Engineer: The target is a plasmid stabilization protein from unclassified Chloroflexota, possibly just one domain: MSGGRYRVELAPAAQRQLRKLPPGVAAGLRGPILALALEPRPPGATKLETSDFWRIRIGDIRVIYAIDDADAIVIVLRVARRSESTYRRVP

The starting binder is a nanobody: EVQLVESGGGTVQPGGSLRLSCEVSGTNVDDSKLGWDRQAPGKQRELVATINVFGRTKYADSVKGRFAISRDKDKNTVYLEMNNLKPEDTAVYYCDVSGWYPSDGGGYRSWGQGTQVTVSS

Folding the sequences together gives this model.
Amino acid sequence: MSGGRYRVELAPAAQRQLRKLPPGVAAGLRGPILALALEPRPPGATKLETSDFWRIRIGDIRVIYAIDDADAIVIVLRVARRSESTYRRVP
Amino acid sequence: EVQLVESGGGTVQPGGSLRLSCEVSGTNVDDSKLGWDRQAPGKQRELVATINVFGRTKYADSVKGRFAISRDKDKNTVYLEMNNLKPEDTAVYYCDVSGWYPSDGGGYRSWGQGTQVTVSS
Repeated sequence: MSGGRYRVELAPAAQRQLRKLPPGVAAGLRGPILALALEPRPPGATKLETSDFWRIRIGDIRVIYAIDDADAIVIVLRVARRSESTYRRVP
Repeated sequence: EVQLVESGGGTVQPGGSLRLSCEVSGTNVDDSKLGWDRQAPGKQRELVATINVFGRTKYADSVKGRFAISRDKDKNTVYLEMNNLKPEDTAVYYCDVSGWYPSDGGGYRSWGQGTQVTVSS
């Protein structure tokens, strides 16, 4: 259980994407993702215009997430490698 | 690609009610920030209501207590219930969706064609 101020959750799409990454790459994302619990708007985070979505980059991996300050929740929506064909999931 | 189709507009008398619908395709309503905007003739487009991925709603002061935004994931549809309508609510109402592009990281916003709401006697 995270001891930080925000609870960090992974949406199903982000969970699937993490499972598809090489284990060493996925392990490298754990620290930065968990760090969002203490500071959901770290240096280098970008707020995407006209939305509540945020992005951080960890190497060539992009993490898209949303913040609910009222309930202190961060939900990670997408985790994807920049060099791959990555675009919004179309249902 | 994302497509939005609004419906439910019409002409009503002051104090009347309407329910607008917006059928969304190309994305899931549960994974997006959704909203309704409106634009009256000669005026700037203004935000009316939003609902975020957490289900939290926000409203313009001019409609608070009278309008309600909601979504239905089974029908992939966004609604705007409008009650106690006033002439100042006359406008074209647009459903919108906000998201993000993976490649450039920029946000995007898409709108439908709009539906006319006219409040007059």

How does it sit?

Analyst: Numbering each chain sequentially, the binder's CDR2 lays Phe54 against target Ala66, Ile67, Asp68, Ile73 and Ile75, and Val53 against target Phe53. Its Arg56 forms salt bridges with target Asp68 and Asp71. In CDR1, Lys33 pairs with target Asp52. In CDR3, Ser98 touches target Ser51, Asp104 makes a backbone hydrogen bond with target Arg55, and Trp100 rests on target Leu48, Phe53, Ile64 and Arg78. All structures and outcomes here are computed, so experiments might show something different.

Engineer: Taking that as the baseline, does the binder's Phe54His variant show enhanced affinity?

Analyst: No, predicted affinity is greatly diminished. Phenylalanine covers a mostly hydrophobic patch, and with histidine no reliable pose emerges. A smaller, more polar ring probably suits the target's isoleucines poorly.

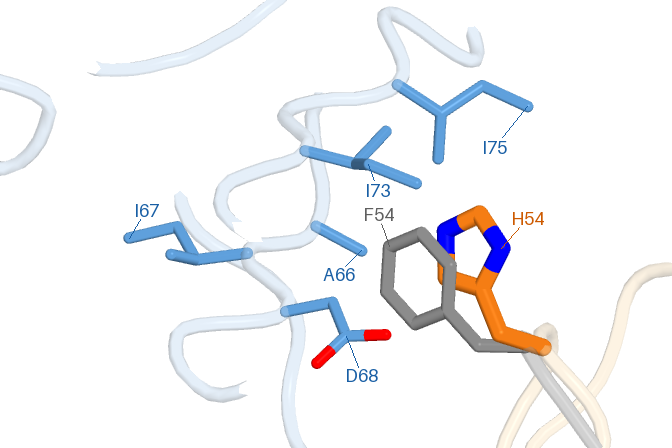
Phe54His is overlaid on the earlier pose near target Ala66, Ile73 and Ile75, with the old side chain gray, the new orange and target residues blue. The close-ups each come from a single predicted structure, whose polar contacts are dashed; the discussion ignores those that don't recur across predictions.

Engineer: Is Phe54Tyr harmful or helpful?

Analyst: Very harmful, the prediction suggests, and the binder's placement becomes uncertain. Tyrosine adds only a hydroxyl, so the patch may lack room or a hydrogen-bond partner for it.

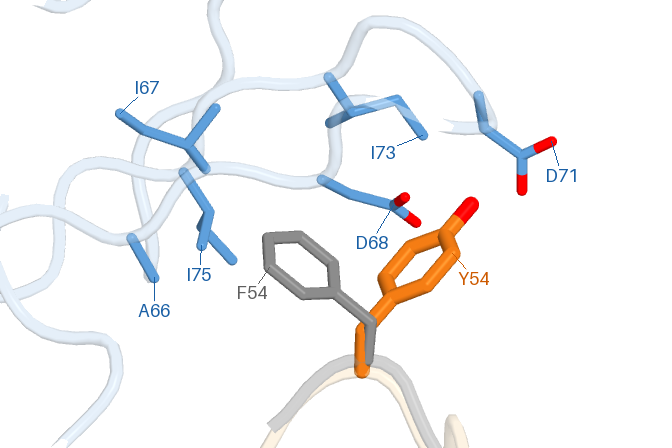
Phe54Tyr is overlaid on the earlier pose near target Asp68, Asp71 and Ile73.

Engineer: Claim: Phe54Thr with Asp104Tyr binds about as well as the baseline. True or false?

Analyst: False; it is predicted to bind worse, with no dependable pose. Threonine is probably too short to replace the ring, but the acid at 104 also goes, so the blame is unclear.

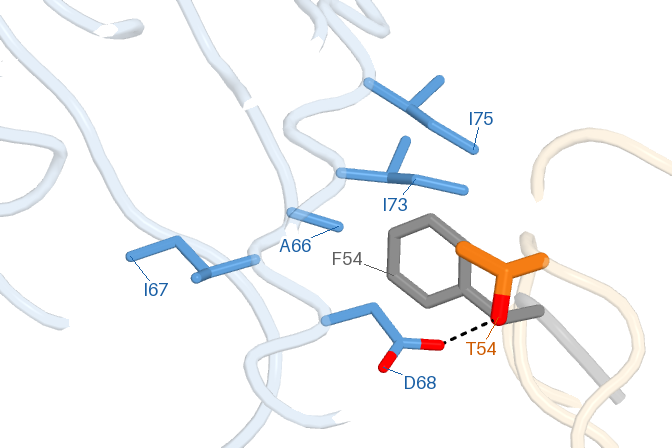
Phe54Thr is shown with target Ala66, Ile73 and Ile75.

Engineer: Do Asn52Leu, Arg56Ser and Ser103Asn together enhance affinity?

Analyst: No, computed affinity falls sharply and the pose is unresolved. Of the original residues, only Arg56 holds the target steadily. Losing its salt bridges to target Asp68 and Asp71 is a plausible cause, though not an isolated one.

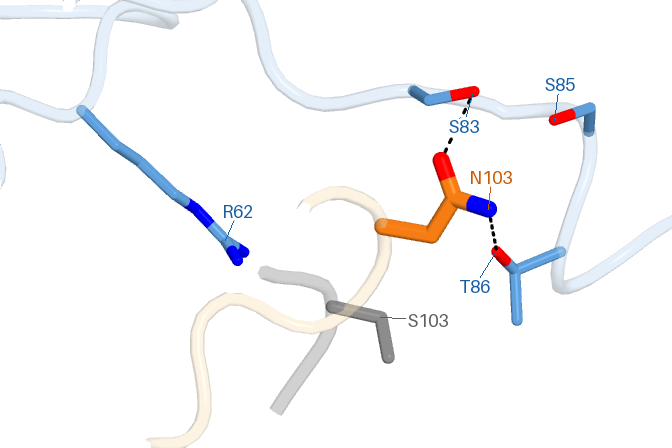
Ser103Asn is shown with target Arg62, Ser83 and Ser85.

Engineer: Are Asn28Glu, Ser32Glu and Phe54Asn harmful or helpful?

Analyst: Very harmful to predicted binding, with no settled pose. The binder's Asn28 and Ser32 have little or no contact to lose, so I suspect the small, polar asparagine replacing the ring.

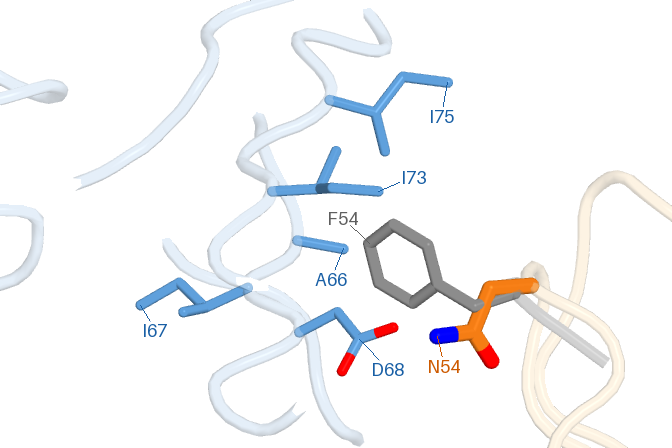
Phe54Asn is overlaid on the earlier pose near target Ala66, Ile73 and Ile75.

Engineer: Claim: Asn28Gly, Asp31Ser and Phe54Ile leave binding about equal. True or false?

Analyst: False; modelled binding is far worse, and the placement is unreliable. Isoleucine stays hydrophobic, hinting that the flat ring's shape matters too, but the CDR1 substitutions could also contribute.

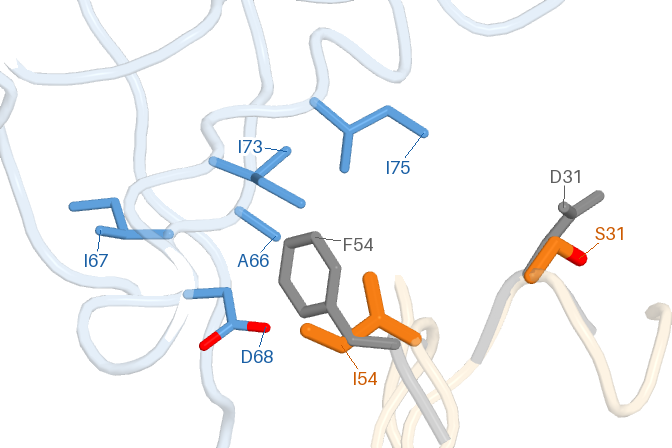
Phe54Ile and Asp31Ser are overlaid on the earlier pose, with target Ile67, Ile73 and Ile75.

Engineer: Does combining Val53Trp, Phe54Tyr and Trp100Val enhance affinity?

Analyst: No, expected affinity is diminished, and no trustworthy pose appears. Three packing residues change size or polarity at once. Tyr54 is unfavorable alone, so this says little about the others.

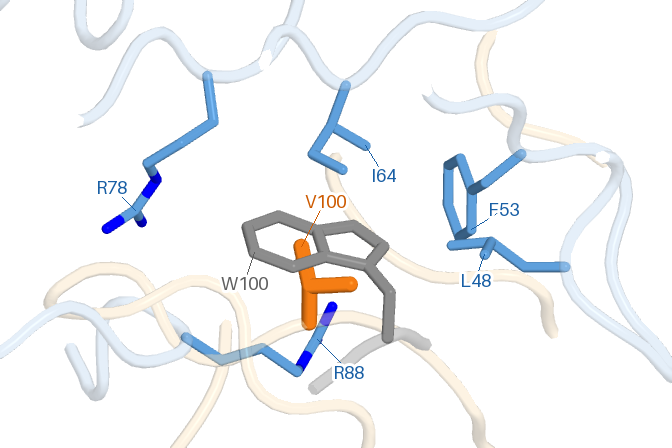
Trp100Val is shown with target Leu48, Phe53, Ile64 and Arg78.

Engineer: Are Asn28Thr, Gly99Asn and Pro102Tyr harmful or helpful?

Analyst: Neither, by the prediction. The pose shifts, Tyr102 reaches target Tyr87 and Arg89, and the binder's Asp104 pairs with target Arg62. Position 28 stays clear, and 99 still only grazes the target. The added contacts bring no net benefit, so the baseline stays.

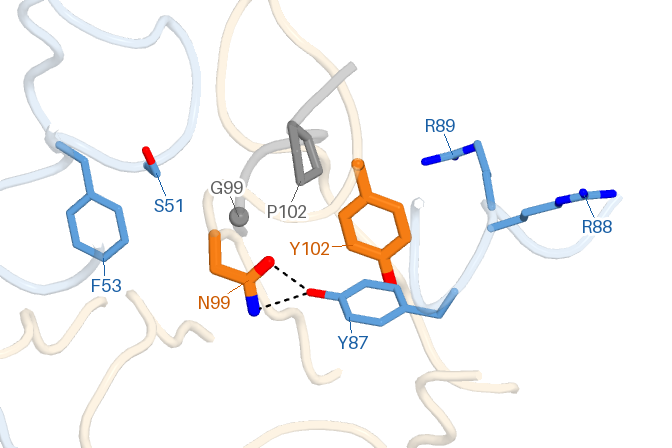
Pro102Tyr and Gly99Asn are shown with target Ser51, Phe53, Tyr87 and Arg89, the old binder overlaid on the new pose.

Engineer: Claim: the Lys33His, Ser98His and Gly105Leu variant binds about like the baseline. True or false?

Analyst: True, about equally in the model. In a shifted pose, His33 gives up the salt bridge to target Asp52 and leans on target Phe53, while Leu105 finds no lasting contact. His98 hydrogen-bonds to target Thr50, and the binder's Asp31 pairs with target Arg78. Gains may offset losses; nothing carries forward.

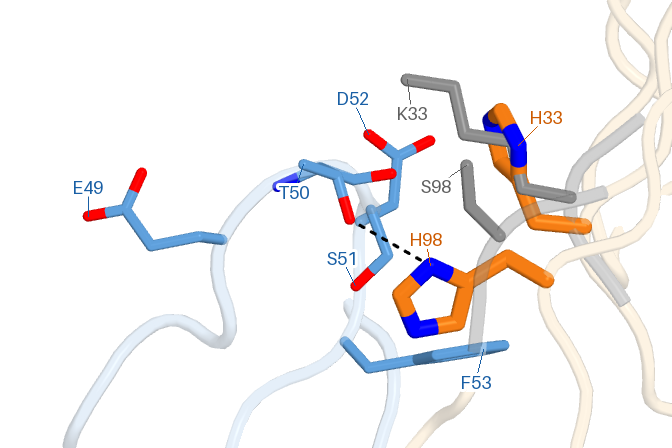
Ser98His and Lys33His are shown with target Thr50, Ser51, Asp52 and Phe53.

Engineer: Does Val53Ser enhance affinity?

Analyst: No, predicted affinity is diminished and the pose becomes doubtful. The binder's valine sits against the target's Phe53, and a small polar serine presumably covers that ring less well.

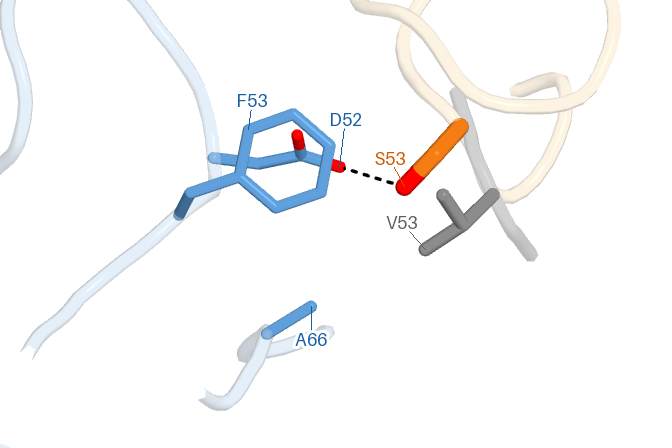
Val53Ser is shown with target Asp52, Phe53 and Ala66.

Engineer: Is Trp100Tyr harmful or helpful?

Analyst: Very helpful, the prediction suggests. Tyrosine keeps tryptophan's contacts with target Phe53, Ile64 and Arg78, trades Leu48 for Leu77, and adds a hydrogen bond to Arg78. Elsewhere, binder Asp31 pairs with that arginine, while binder Val2 and Tyr101 reach target Pro91 and Arg89, respectively. A slimmer ring with a polar tip may fit this mixed surface better. This becomes the baseline.

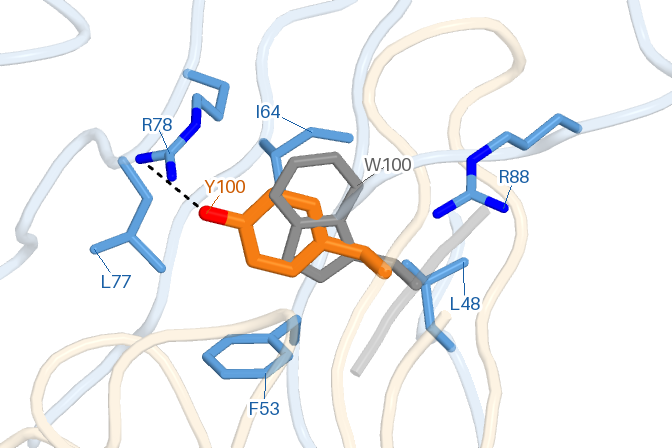
Trp100Tyr is shown with target Leu48, Phe53, Ile64, Leu77 and Arg78.

Engineer: Claim: adding Phe54Arg leaves binding about equal. True or false?

Analyst: False; it is expected to bind worse. Arginine gains a salt bridge to target Glu9 and still touches target Ile73 and Ile75, but leaves Ala66, Ile67 and Asp68. The charge pair apparently cannot repay the lost packing.

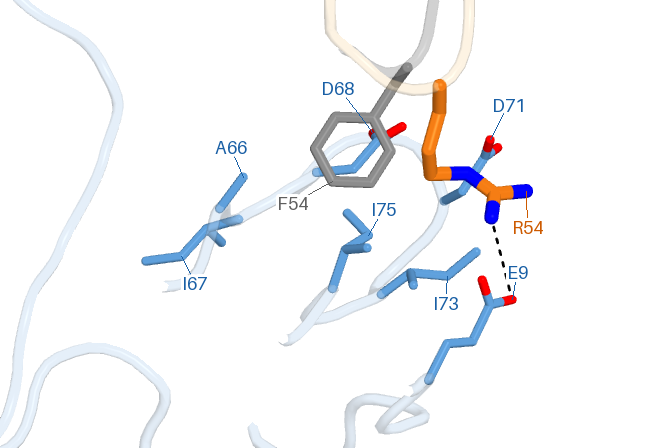
Phe54Arg is shown with target Glu9, Ala66, Ile73 and Ile75.

Engineer: Do Asp31Gly, Tyr100Lys and Ser103Leu enhance affinity?

Analyst: No, computed affinity drops steeply, without a convincing pose. Both the acid and the ring that engage target Arg78 are gone, and lysine may be repelled there. Ser103's backbone bond to target Ser83 could suffer too; these effects cannot be separated.

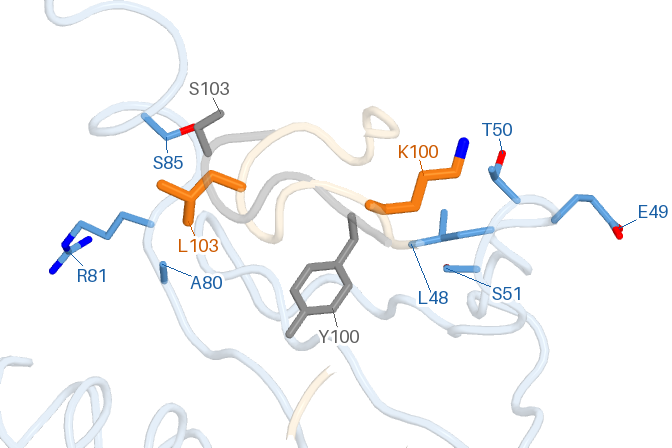
Tyr100Lys and Ser103Leu are shown with target Leu48, Ala80, Arg81 and Ser85.

Engineer: Are Phe54Leu, Gly99Pro and Tyr100Asn harmful or helpful?

Analyst: Very harmful to modelled binding. The binder adopts a different pose, where Leu54 retains only target Ile75, Pro99 has no stable contact, and Asn100 merely brushes the surface. Removing both rings is the likely cause, though proline may also distort CDR3.

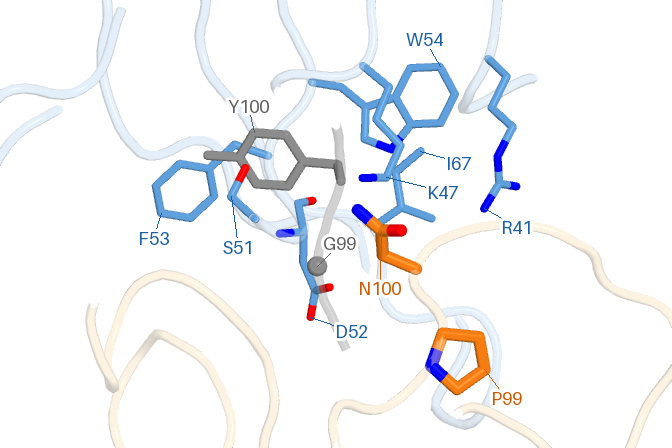
Tyr100Asn and Gly99Pro are shown with target Ser51, Asp52, Phe53 and Ile67, the old binder overlaid on the new pose.

Engineer: Claim: Asp31Tyr, Ser103Thr and Gly105Asp leave binding about equal. True or false?

Analyst: False; the variant is predicted to bind better. Tyr31 exchanges the salt bridge to target Arg78 for packing on target Ala11, Pro12, Ile75 and Leu77. Thr103 moves its backbone bond from target Ser83 to Arg82. Asp105 replaces a backbone bond to target Arg55 with salt bridges to Arg55 and Arg57. Binder Pro102 gains target Ala80, while binder Val2, Lys33 and Tyr100 each lose a packing contact. No single substitution can be credited, and all three join the baseline.

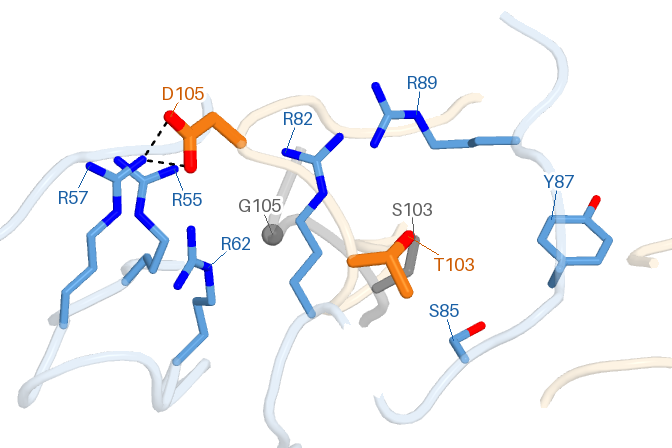
Ser103Thr and Gly105Asp are shown with target Arg55, Arg57, Arg82 and Ser85.

Engineer: Do Tyr31Gly, Tyr101Val and Arg109Asn enhance affinity?

Analyst: No, predicted affinity is greatly diminished. Glycine abandons the patch around target Pro12 and Leu77. The pose shifts, parting binder Pro102 from target Ala80 and breaking Asp105's salt bridge to target Arg55. Positions 101 and 109 have little contact before or after, so losing Tyr31 seems the likeliest cause.

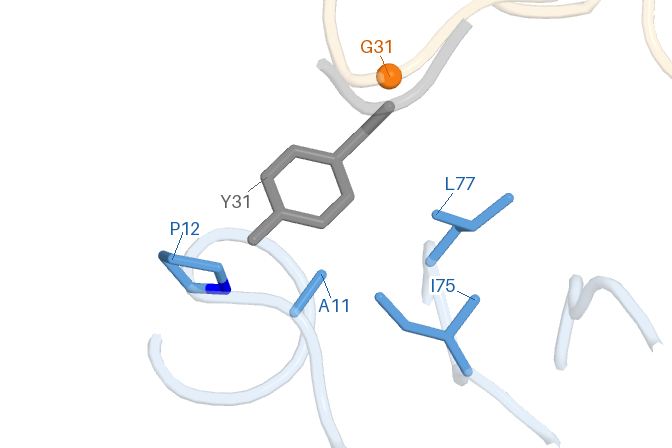
Tyr31Gly is shown with target Ala11, Pro12, Ile75 and Leu77.

Engineer: Is Asp105Asn harmful or helpful?

Analyst: Neither, as modelled. The neutral amide loses the salt bridges to target Arg55 and Arg57, while binder Pro102 picks up target Tyr87. Those bridges may be worth less than they look, perhaps because water competes for the charges. The baseline keeps Asp105.

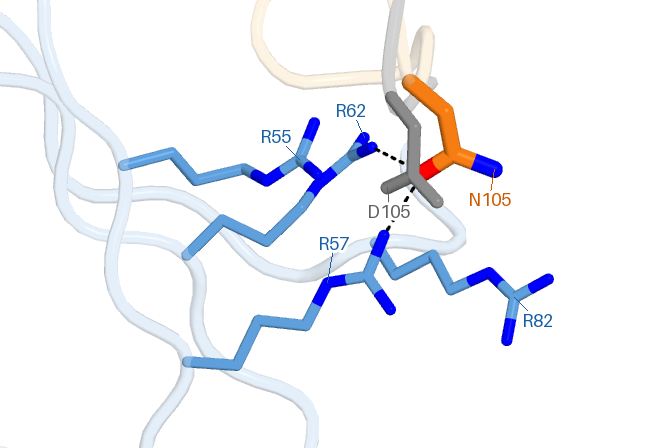
Asp105Asn is shown with target Arg55, Arg57, Arg62 and Arg82.

Engineer: Claim: Asn28Asp with Gly106Glu binds about like the baseline. True or false?

Analyst: False; it is predicted to bind better, and both carry forward. Neither position contacts the target steadily, before or after, so direct contacts don't explain it. Binder Asp105 does gain a salt bridge to target Arg62, and extra negative charge may suit this arginine-rich face.

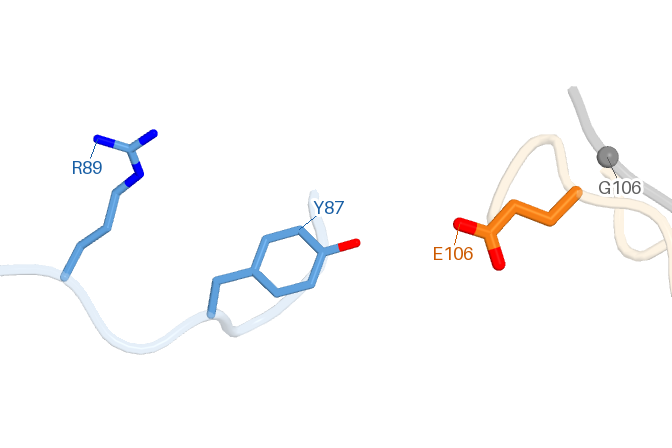
Gly106Glu is shown with target Tyr87 and Arg89.

Engineer: Which design is best overall?

Analyst: That last variant, carrying Asn28Asp, Asp31Tyr, Trp100Tyr, Ser103Thr, Gly105Asp and Gly106Glu. It has a confidently modelled interface and is predicted to bind far better than the start: EVQLVESGGGTVQPGGSLRLSCEVSGTDVDYSKLGWDRQAPGKQRELVATINVFGRTKYADSVKGRFAISRDKDKNTVYLEMNNLKPEDTAVYYCDVSGYYPTDDEGYRSWGQGTQVTVSS

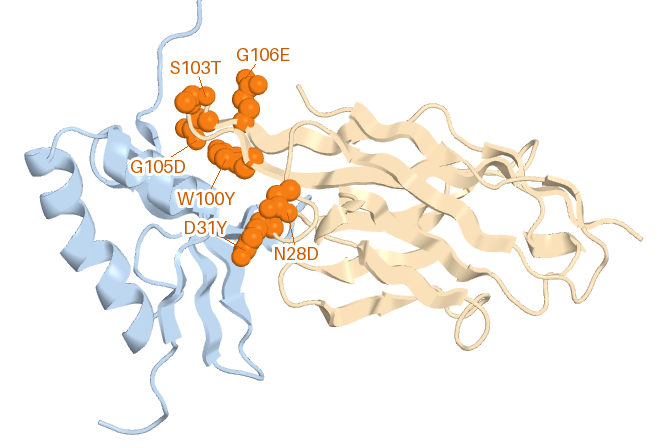
The final complex shows the target in pale blue, the binder in pale orange and the substituted side chains as orange spheres.

Engineer: What does this target want from a binder?

Analyst: The predictions favor phenylalanine at binder position 54, over target Ala66, Ile73 and Ile75, with nonpolar valine at 53 against target Phe53. They favor tyrosine over tryptophan at 100, where it finally packs on target Leu48, Arg55 and Ile64 and hydrogen-bonds to Arg55. Tyrosine at 31, covering target Pro12 and Leu77, also looks useful, though it never changes alone.

Around those rings, the favored design matches charges: binder Arg56 faces target Asp68 and Asp71, and binder Lys33 faces target Asp52. In CDR3, Thr103 bonds through its backbone to target Ser83, and Asp105 meets target Arg55, Arg57, Arg62 and Arg82. Added acids appear welcome, although asparagine at 105 does about as well where compared.

The predictions argue against replacing the binder's Phe54, even with a similar ring, and against serine at 53. More tentatively, they discourage removing Arg56 or the rings at 31 and 100, and an extra salt bridge appears a poor trade for hydrophobic packing.